# A minibinder against a DUF1499 protein from Rubrobacter marinus

A phenylalanine in a surface loop, two positions along from a tyrosine, is the landmark of this site. Around it lie a valine, a leucine, a second phenylalanine and several arginines, so that nonpolar surface and positive charge sit side by side. The target is a DUF1499 domain-containing protein from Rubrobacter marinus, and the sequence used may represent only one domain of it.

Target sequence: MVVVDALGKTASYETSRTYPVAAKEVRRAVEAAVRGLPRWELGRSSEAEVTAVRRTRLGFRDDVSVGLSEGKTGAHTNTRAALRSVSRKGVYDFGQNKRNLRELLDGVDRELRGLPHS

The binder has 66 residues, arranged as an N-terminal loop followed by two helices.

Starting binder: DDDFYDVYDTYDGAYGLLIERRNLIREYRHAQREFARESPALMRQIRAEFLFYMRLVEAEEAALAA

Backbone model:
């Protein structure tokens, strides 16, 4: 509801992924990925949501959230991660929110696969 | 969509600033195509943001050179 510019909102980006694991595994991977990334700070973490703040190299902050929804496909547990990155300021993000989520998702994918050679 | 895009991870130092500068310029050019004709007020705001971010990049580059 907050009007932060002439357009009434700041820039953002959303995407989603479905992982063939329980939500607690995805949650753990998100937490680990955030902790392993420079300029990221972990916020709240719960069964349904993990939040983080990503500071740009220039010190501006983007709010990142990962919503987790566990389900089943047949006998297999899966989890949908709904990811969003939102600039705190600015009408245009020069692609930063998309890059934030790509960086985070690369980290999550690494955590869920483990080390490259295991 | 090219190989250069895949080095998007923000690294510290001069290489990271080069990537930041290139991203800002590329996205600014995209914004000009998208908004300049139909949304000149928005484009003025984007230009102001762009110039501000470029000054910050230039300041960081100068700090590294010192």

All structures and effects described here are computed predictions of the interface, with no measurement behind them.

In the starting model, the binder's loop meets target Arg39 and Arg57. Its first helix passes target Arg99, Phe94 and Tyr92, and its second runs from target Val91 across Phe94 to Phe60 and Leu58. Each round alters the running best and is compared with it.

## Round 1: p.Glu27Gly

With p.Glu27Gly, predicted binding is stronger. Glu27, in the binder's first helix, lies against target Phe94 and Gly95 and makes a backbone hydrogen bond with target Tyr92. Glycine gives up the packing but keeps the bond, and binder Arg26 no longer sits near the like charge of target Arg99. Removing a charged side chain from beside an aromatic ring may let the helix settle more comfortably. Gly27 enters the running best.

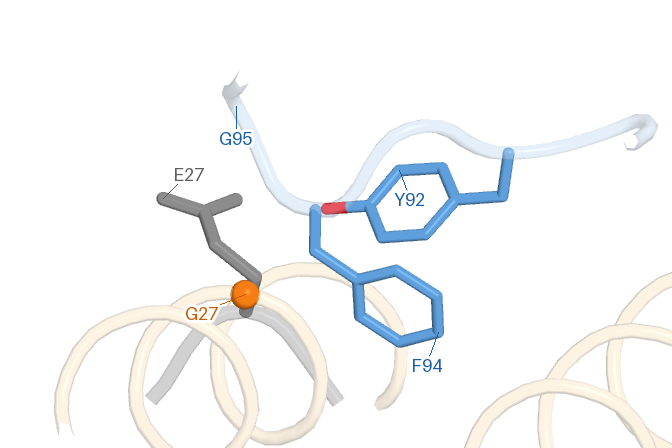
The p.Glu27Gly substitution beside target Tyr92, Phe94 and Gly95, with the old side chain gray, the new residue orange and the target's residues blue. In every panel, a dashed line is a polar contact in that particular model; the discussion ignores those that don't recur across predictions.

## Round 2: p.Phe50Ile

The substitution p.Phe50Ile is predicted to diminish binding sharply. Phe50, in the binder's second helix, rests on target Phe94; with isoleucine, the binder cannot be placed reliably at all. A shorter, branched side chain probably cannot replace the ring's broad face, although a role in holding the helices together is also possible. Phe50 stays.

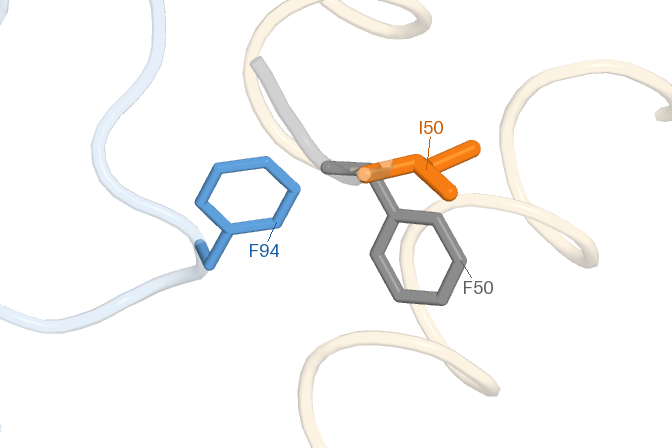
The p.Phe50Ile variant laid onto the earlier design's pose, next to target Phe94.

## Round 3: p.Asn23Ser

The modelled interface deteriorates with p.Asn23Ser. Asn23 of the binder's first helix leans on target Arg99, whereas serine only grazes Arg99 and Phe94. The binder's loop also rearranges around target Arg57: Asp9, Tyr11 and Gly16 gain polar links to it, while Asp12 and Gly13 lose theirs. Serine may fit less well than the amide, but the loop changes blur the cause. Asparagine is kept.

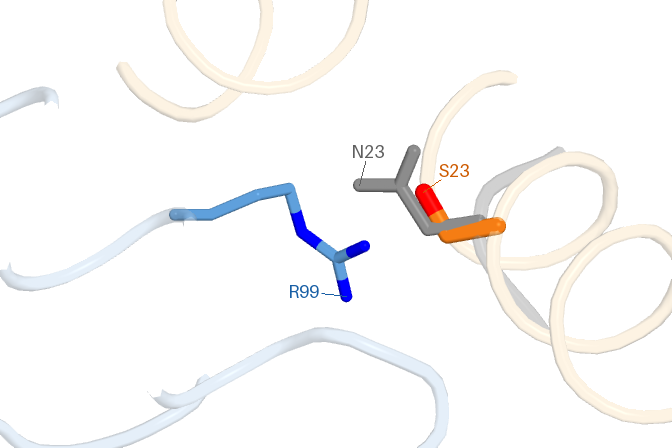
Binder position 23 in p.Asn23Ser, shown with target Arg99.

## Round 4: p.Tyr53Phe

Predicted binding is essentially unchanged by p.Tyr53Phe. In the binder's second helix, Tyr53 contacts target Phe60 and Phe94. Phenylalanine retains both and also reaches target Leu58. The hydroxyl therefore appears dispensable, yet removing it brings no clear benefit, and the running best stands.

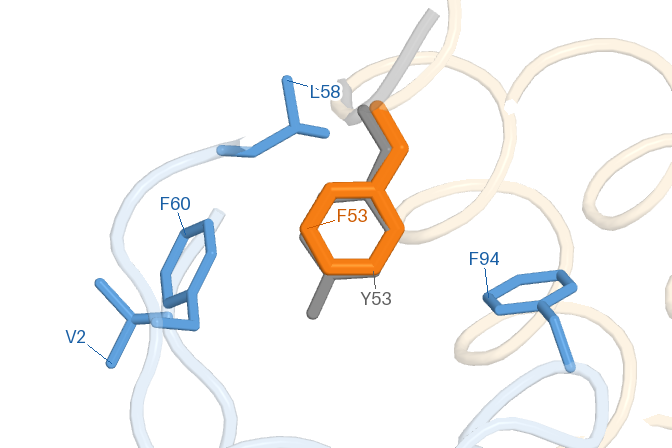
The p.Tyr53Phe substitution among target Val2, Leu58, Phe60 and Phe94.

## Round 5: p.Asn23Glu

For p.Asn23Glu, the predicted effect is negative. Glutamate preserves the binder's packing against target Arg99 and adds a salt bridge to it, while binder Gly13 loses its backbone hydrogen bond with target Arg57. An ion pair must repay the cost of shedding water, and this one may not. Since both a smaller and a charged replacement fare worse, the position seems suited to Asn23, which remains.

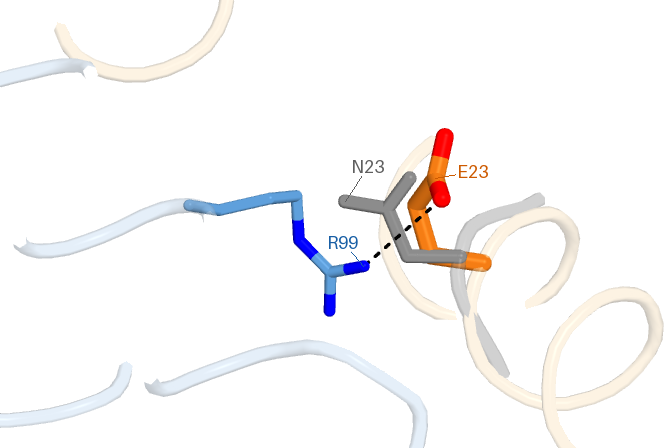
The p.Asn23Glu substitution facing target Arg99.

## Round 6: p.Tyr11Trp

The change p.Tyr11Trp is predicted to be harmless, though no help. In the running best, this binder loop residue makes a backbone hydrogen bond with target Arg39, and tryptophan does the same. Elsewhere, binder Tyr5 comes to rest on target Arg102. A main-chain interaction plausibly cares little which ring is attached. The substitution is not adopted.

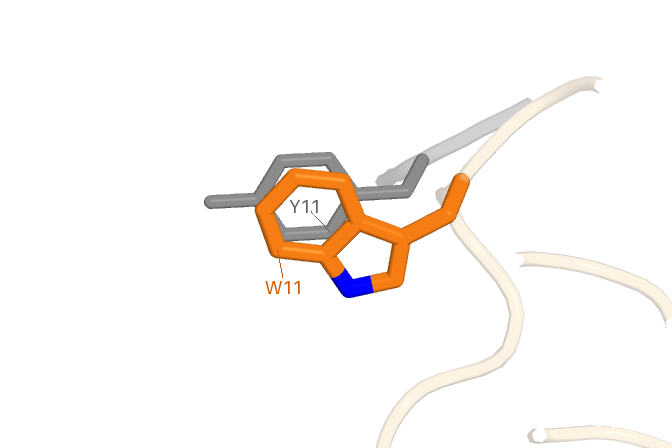
The p.Tyr11Trp substitution, with no target residue close enough to be drawn.

## Round 7: p.Leu17Trp/p.Gly27Phe

Predicted binding is far weaker with p.Leu17Trp/p.Gly27Phe. Binder Leu17 had lain against target Arg57, and Gly27 had made the backbone hydrogen bond with target Tyr92. The variant yields no trustworthy arrangement of the complex. Both substitutions add bulk to the first helix, and a ring at position 27 could crowd the space that glycine frees, but neither can be blamed individually. Both are dropped.

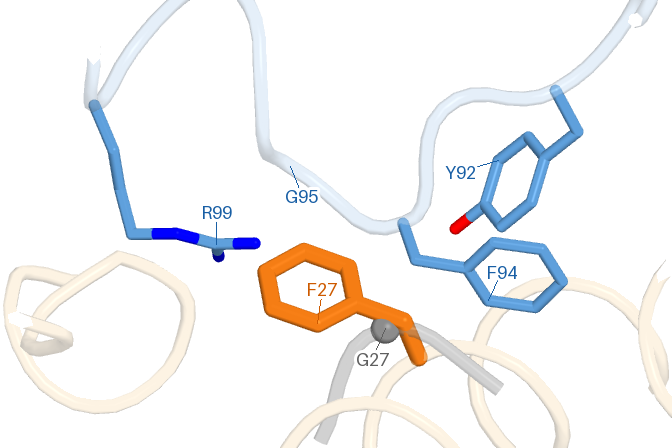
The p.Gly27Phe member of the pair, with target Tyr92, Phe94, Gly95 and Arg99.

## Round 8: p.Tyr8Ser

The modelled interface is about as good with p.Tyr8Ser as without it. Binder Tyr8 only brushes target Arg99 at this stage, and serine similarly brushes target Arg57. Binder Gly13 loses its backbone bond to Arg57 without evident cost. The ring seems to contribute little in this pose, and the running best is unaltered.

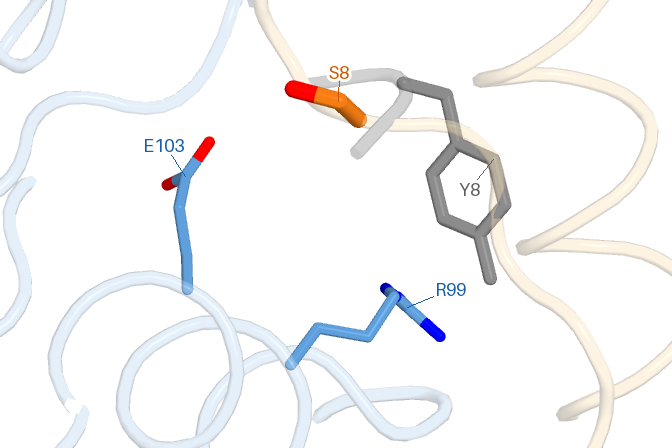
The p.Tyr8Ser substitution near target Arg99 and Glu103.

## Round 9: p.Tyr5Trp

The predicted effect of p.Tyr5Trp is neutral. Tyr5, early in the binder's loop, has no consistent partner on the target, and the larger indole makes only glancing contact with target Arg99. Meanwhile, target Arg57 trades its salt bridge with binder Asp12 for a backbone hydrogen bond with binder Tyr11. Such exchanges suggest a loop with several comparable arrangements. Tyr5 is retained.

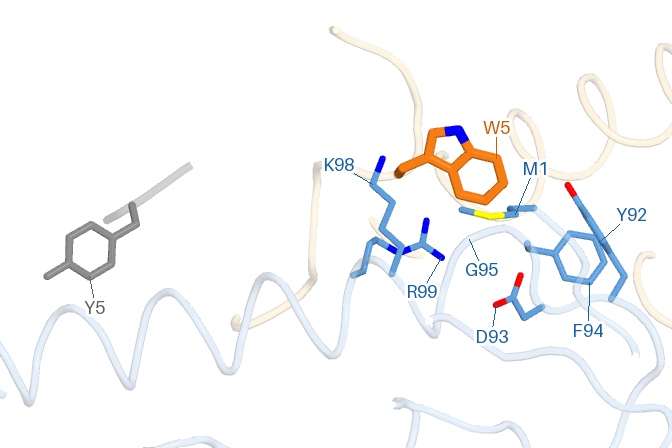
The p.Tyr5Trp substitution, with the old binder laid onto the new pose, near target Tyr92, Asp93, Phe94, Gly95, Lys98 and Arg99.

## Round 10: p.Leu56Met

The substitution p.Leu56Met is predicted to be harmful. Leu56, late in the binder's second helix, sits on target Leu58 and Phe60, and methionine touches the same residues. The contacts therefore do not explain the loss; branched leucine may simply fit this nonpolar patch more snugly than a flexible chain does. Leucine stays.

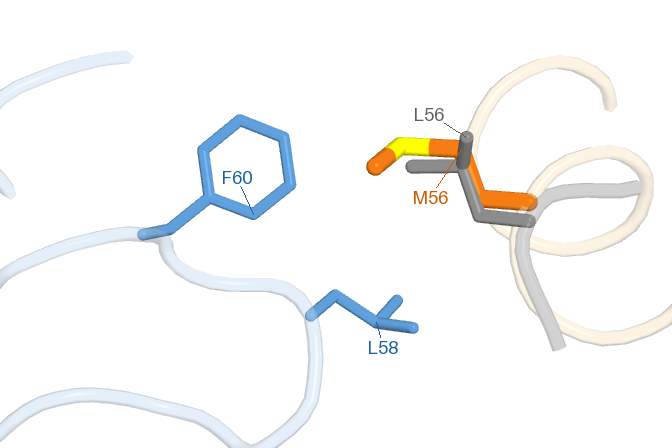
The p.Leu56Met substitution against target Leu58 and Phe60.

## Round 11: p.Leu17Glu/p.Ala31Phe

With p.Leu17Glu/p.Ala31Phe, the modelled interface deteriorates severely. Binder Leu17 had rested on target Arg57 and Ala31 on target Tyr92, but the variant finds no dependable position on the target. Glutamate might lose useful nonpolar contact despite its complementary charge, or phenylalanine might overfill a space suited to a methyl group. The pair cannot distinguish these explanations and is discarded.

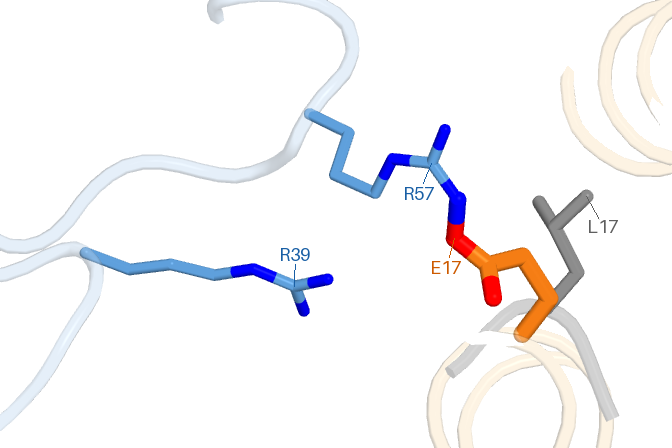
The p.Leu17Glu member of the pair, with target Arg39 and Arg57.

## Round 12: p.Gln45Thr

Predicted binding holds steady with p.Gln45Thr. Glutamine and threonine, at this position in the binder's second helix, both touch target Val91. Modest carbon contact seems sufficient, with no evident need for the amide. The running best keeps Gln45.

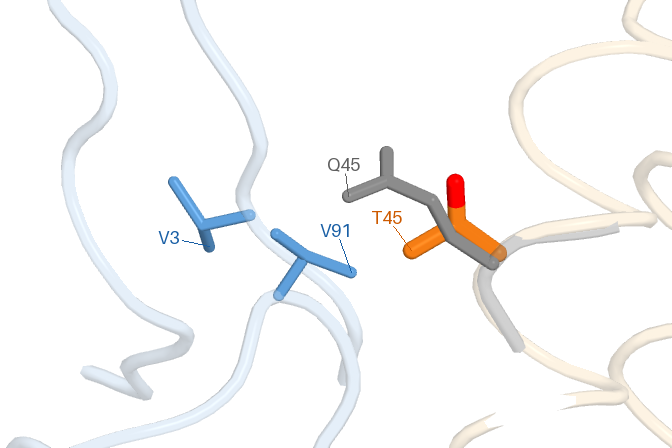
The p.Gln45Thr substitution beside target Val3 and Val91.

## Round 13: p.Thr10Glu

No appreciable change in binding is predicted for p.Thr10Glu. The binder's loop gives up the contact between Thr10 and target Pro38, and glutamate merely skims target Arg39 and Glu103. A backbone hydrogen bond with target Arg57 passes from binder Gly13 to Tyr11. With both an opposite and a like charge nearby, the new acid may have little to gain. It is not kept.

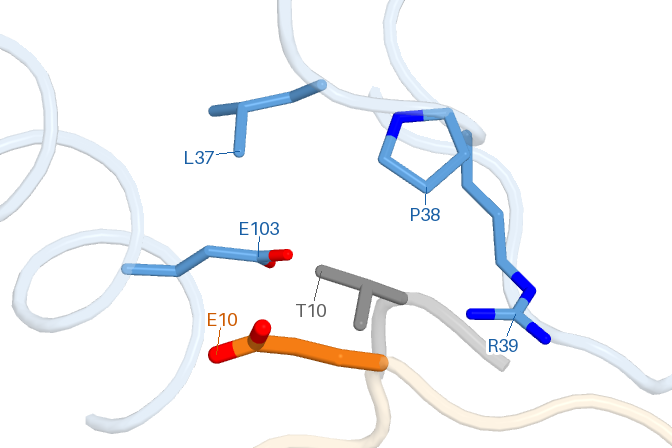
The p.Thr10Glu substitution near target Leu37, Pro38, Arg39 and Glu103.

## Round 14: p.Gly13Gln/p.Tyr28Ile

The predicted effect of p.Gly13Gln/p.Tyr28Ile is strongly negative. Binder Gly13 had made a backbone hydrogen bond with target Arg57, and Tyr28 of the first helix had touched target Phe94. No convincing complex emerges for the variant. Replacing a ring near Phe94 with isoleucine recalls round 2, but the loop substitution could also contribute. Neither is carried forward.

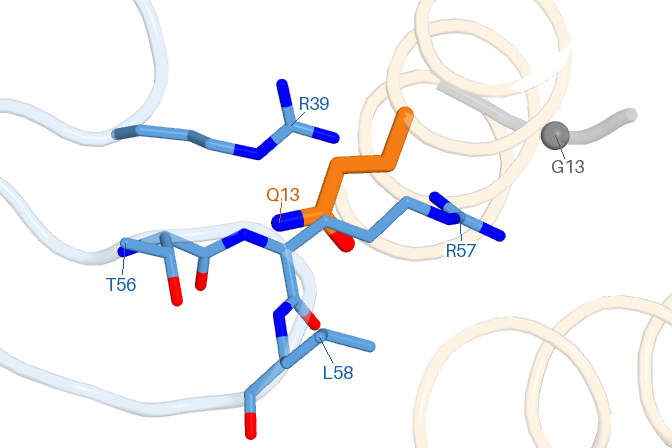
The p.Gly13Gln substitution, with the variant laid onto the earlier design's pose, near target Arg39, Thr56, Arg57 and Leu58.

## Round 15: p.Thr10Gly

The modelled interface neither gains nor suffers from p.Thr10Gly. Where binder Thr10 presses on target Pro38, glycine hardly reaches it. Together with the glutamate variant, this suggests that the contact is worth little. Thr10 remains in the running best.

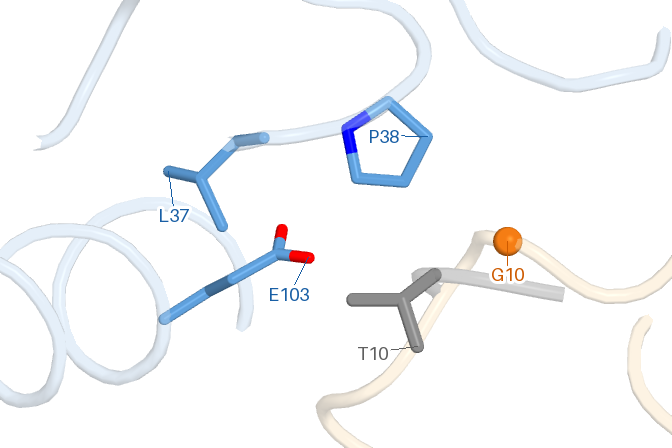
The p.Thr10Gly substitution with target Leu37, Pro38 and Glu103.

## Round 16: p.Phe35Val

The substitution p.Phe35Val is predicted to boost binding. Phe35, in the binder's first helix, lies against target Tyr92, whereas valine has no lasting contact with the target. The salt bridge from binder Asp12 to target Arg57 also disappears. These losses do not explain the gain, though a smaller side chain might let Tyr92 sit better against the helices. Val35 joins Gly27 in the running best.

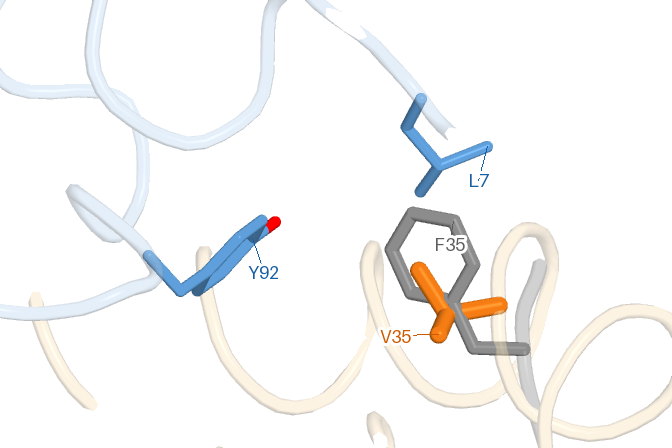
The p.Phe35Val substitution with target Leu7 and Tyr92.

## Round 17: p.Asp9Glu/p.Glu20Gln

Predicted binding is weaker with p.Asp9Glu/p.Glu20Gln. Binder Asp9 makes a backbone hydrogen bond with target Arg39, touches target Arg57 and hydrogen-bonds to its main chain. Glutamate keeps the Arg39 bond but exchanges the Arg57 contacts for a salt bridge and a backbone bond with target Arg54. Binder position 20 contacts target Leu58 as either residue, and Asp12 regains its bridge to Arg57. The longer acid or the lost negative charge could be responsible, and both substitutions are set aside.

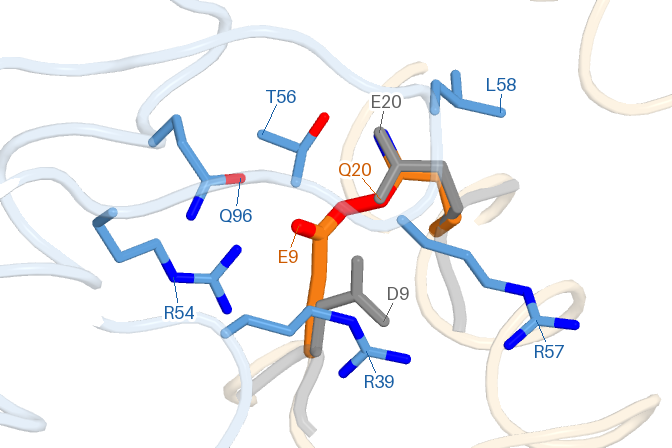
The p.Asp9Glu/p.Glu20Gln pair with target Arg39, Arg54, Thr56, Arg57, Leu58 and Gln96.

## Round 18: p.Glu49Gln/p.Tyr53Arg

The modelled interface improves with p.Glu49Gln/p.Tyr53Arg, both in the binder's second helix. Gln49 preserves glutamate's hydrogen bonds to the backbone of target Val91 and Tyr92, still touches Gly90 and Phe94, and shifts its packing from Val91 to Tyr92. Arg53 maintains contact with target Phe60 and Phe94 and adds a hydrogen bond to the backbone of target Lys89. Binder Tyr28 and Ile46 lose touch with Phe94, and binder Asp6 loses a salt bridge to target Arg102.

A neutral amide may be easier to bury than a carboxylate, while arginine can both lie against rings and donate hydrogen bonds. The credit cannot be divided, and both enter the running best.

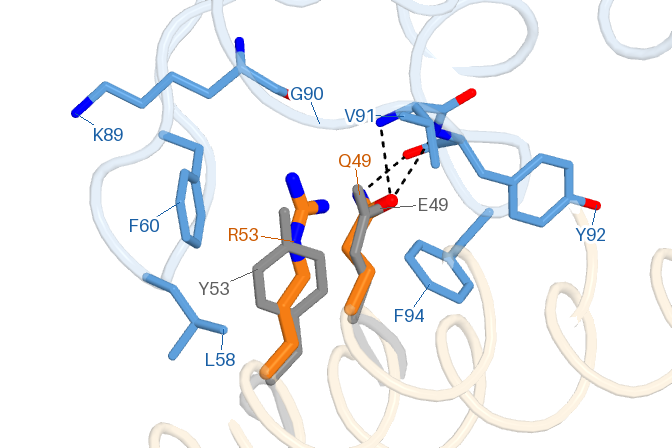
The p.Glu49Gln/p.Tyr53Arg pair among target Leu58, Phe60, Lys89, Gly90, Val91, Tyr92 and Phe94.

## Round 19: p.Gly13Glu

On balance, p.Gly13Glu leaves predicted binding where it was. Binder Gly13 now scarcely meets target Arg57; glutamate lies against it and forms a salt bridge, and binder Glu20 also gains contact with it. However, binder Tyr8 loses its packing on target Arg102 and Glu103 and its hydrogen bond to Asp106, so gains and losses may cancel. Tolerance of a side chain here casts some suspicion on p.Tyr28Ile in round 14, although both the residue and the background differ. Gly13 stays.

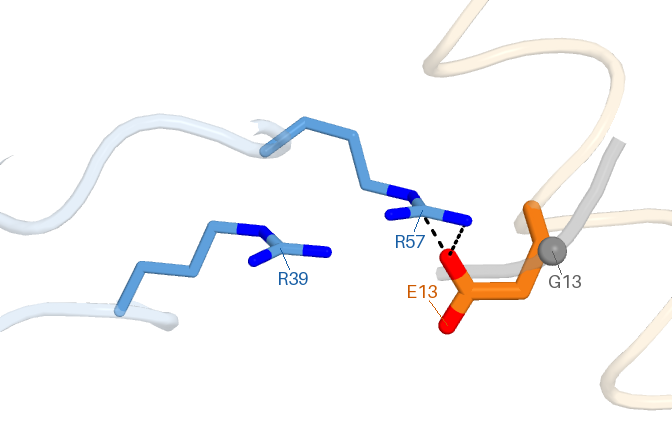
The p.Gly13Glu substitution beside target Arg39 and Arg57.

## The resulting design

The best design overall comes from round 18 and carries p.Glu27Gly/p.Phe35Val/p.Glu49Gln/p.Tyr53Arg. Its predicted binding is much stronger than that of the starting binder, and its interface is modelled with confidence.

Final binder: DDDFYDVYDTYDGAYGLLIERRNLIRGYRHAQREVARESPALMRQIRAQFLFRMRLVEAEEAALAA

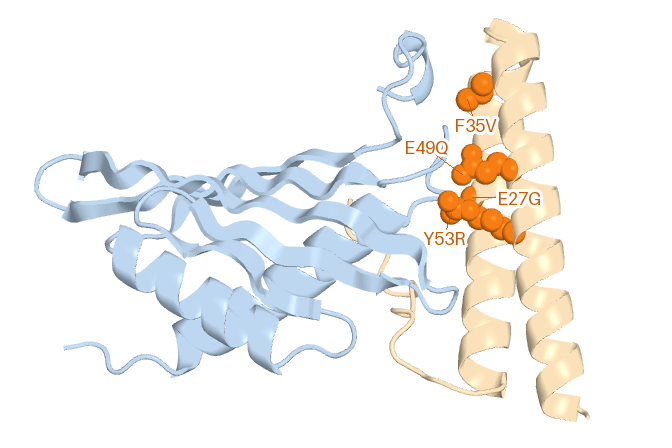
The whole final complex, with the target pale blue, the binder pale orange and the side chains that differ from the start as orange spheres.

## What this target wants from a binder

The predictions favor a close fit around the target loop from Lys89 to Phe94. Binder Phe50 and Leu24 cover Phe94, and the ring at position 50 appears especially important. Small residues suit the approach to target Tyr92, with glycine at binder position 27, alanine at 31 and valine preferred to phenylalanine at 35. Gln49 and Arg53, favored as a pair, supply hydrogen bonds to the target loop's backbone.

On the flanks, the models prefer binder Leu56 against target Leu58 and Phe60, and neutral Asn23 against target Arg99. Binder Leu17, Tyr28, Asp9 and Glu20 are prudent to keep, although they are tested only in pairs. Binder positions 5, 8, 10, 11, 13 and 45 each accept at least one replacement without predicted gain.

The predictions argue against isoleucine at binder position 50, methionine at 56, and serine or glutamate at 23, and suggest caution with bulky rings at 27 and 31. They also give little reason to chase the target's arginines with new acids, since no substitution that introduces a glutamate improves predicted binding, even when a salt bridge forms.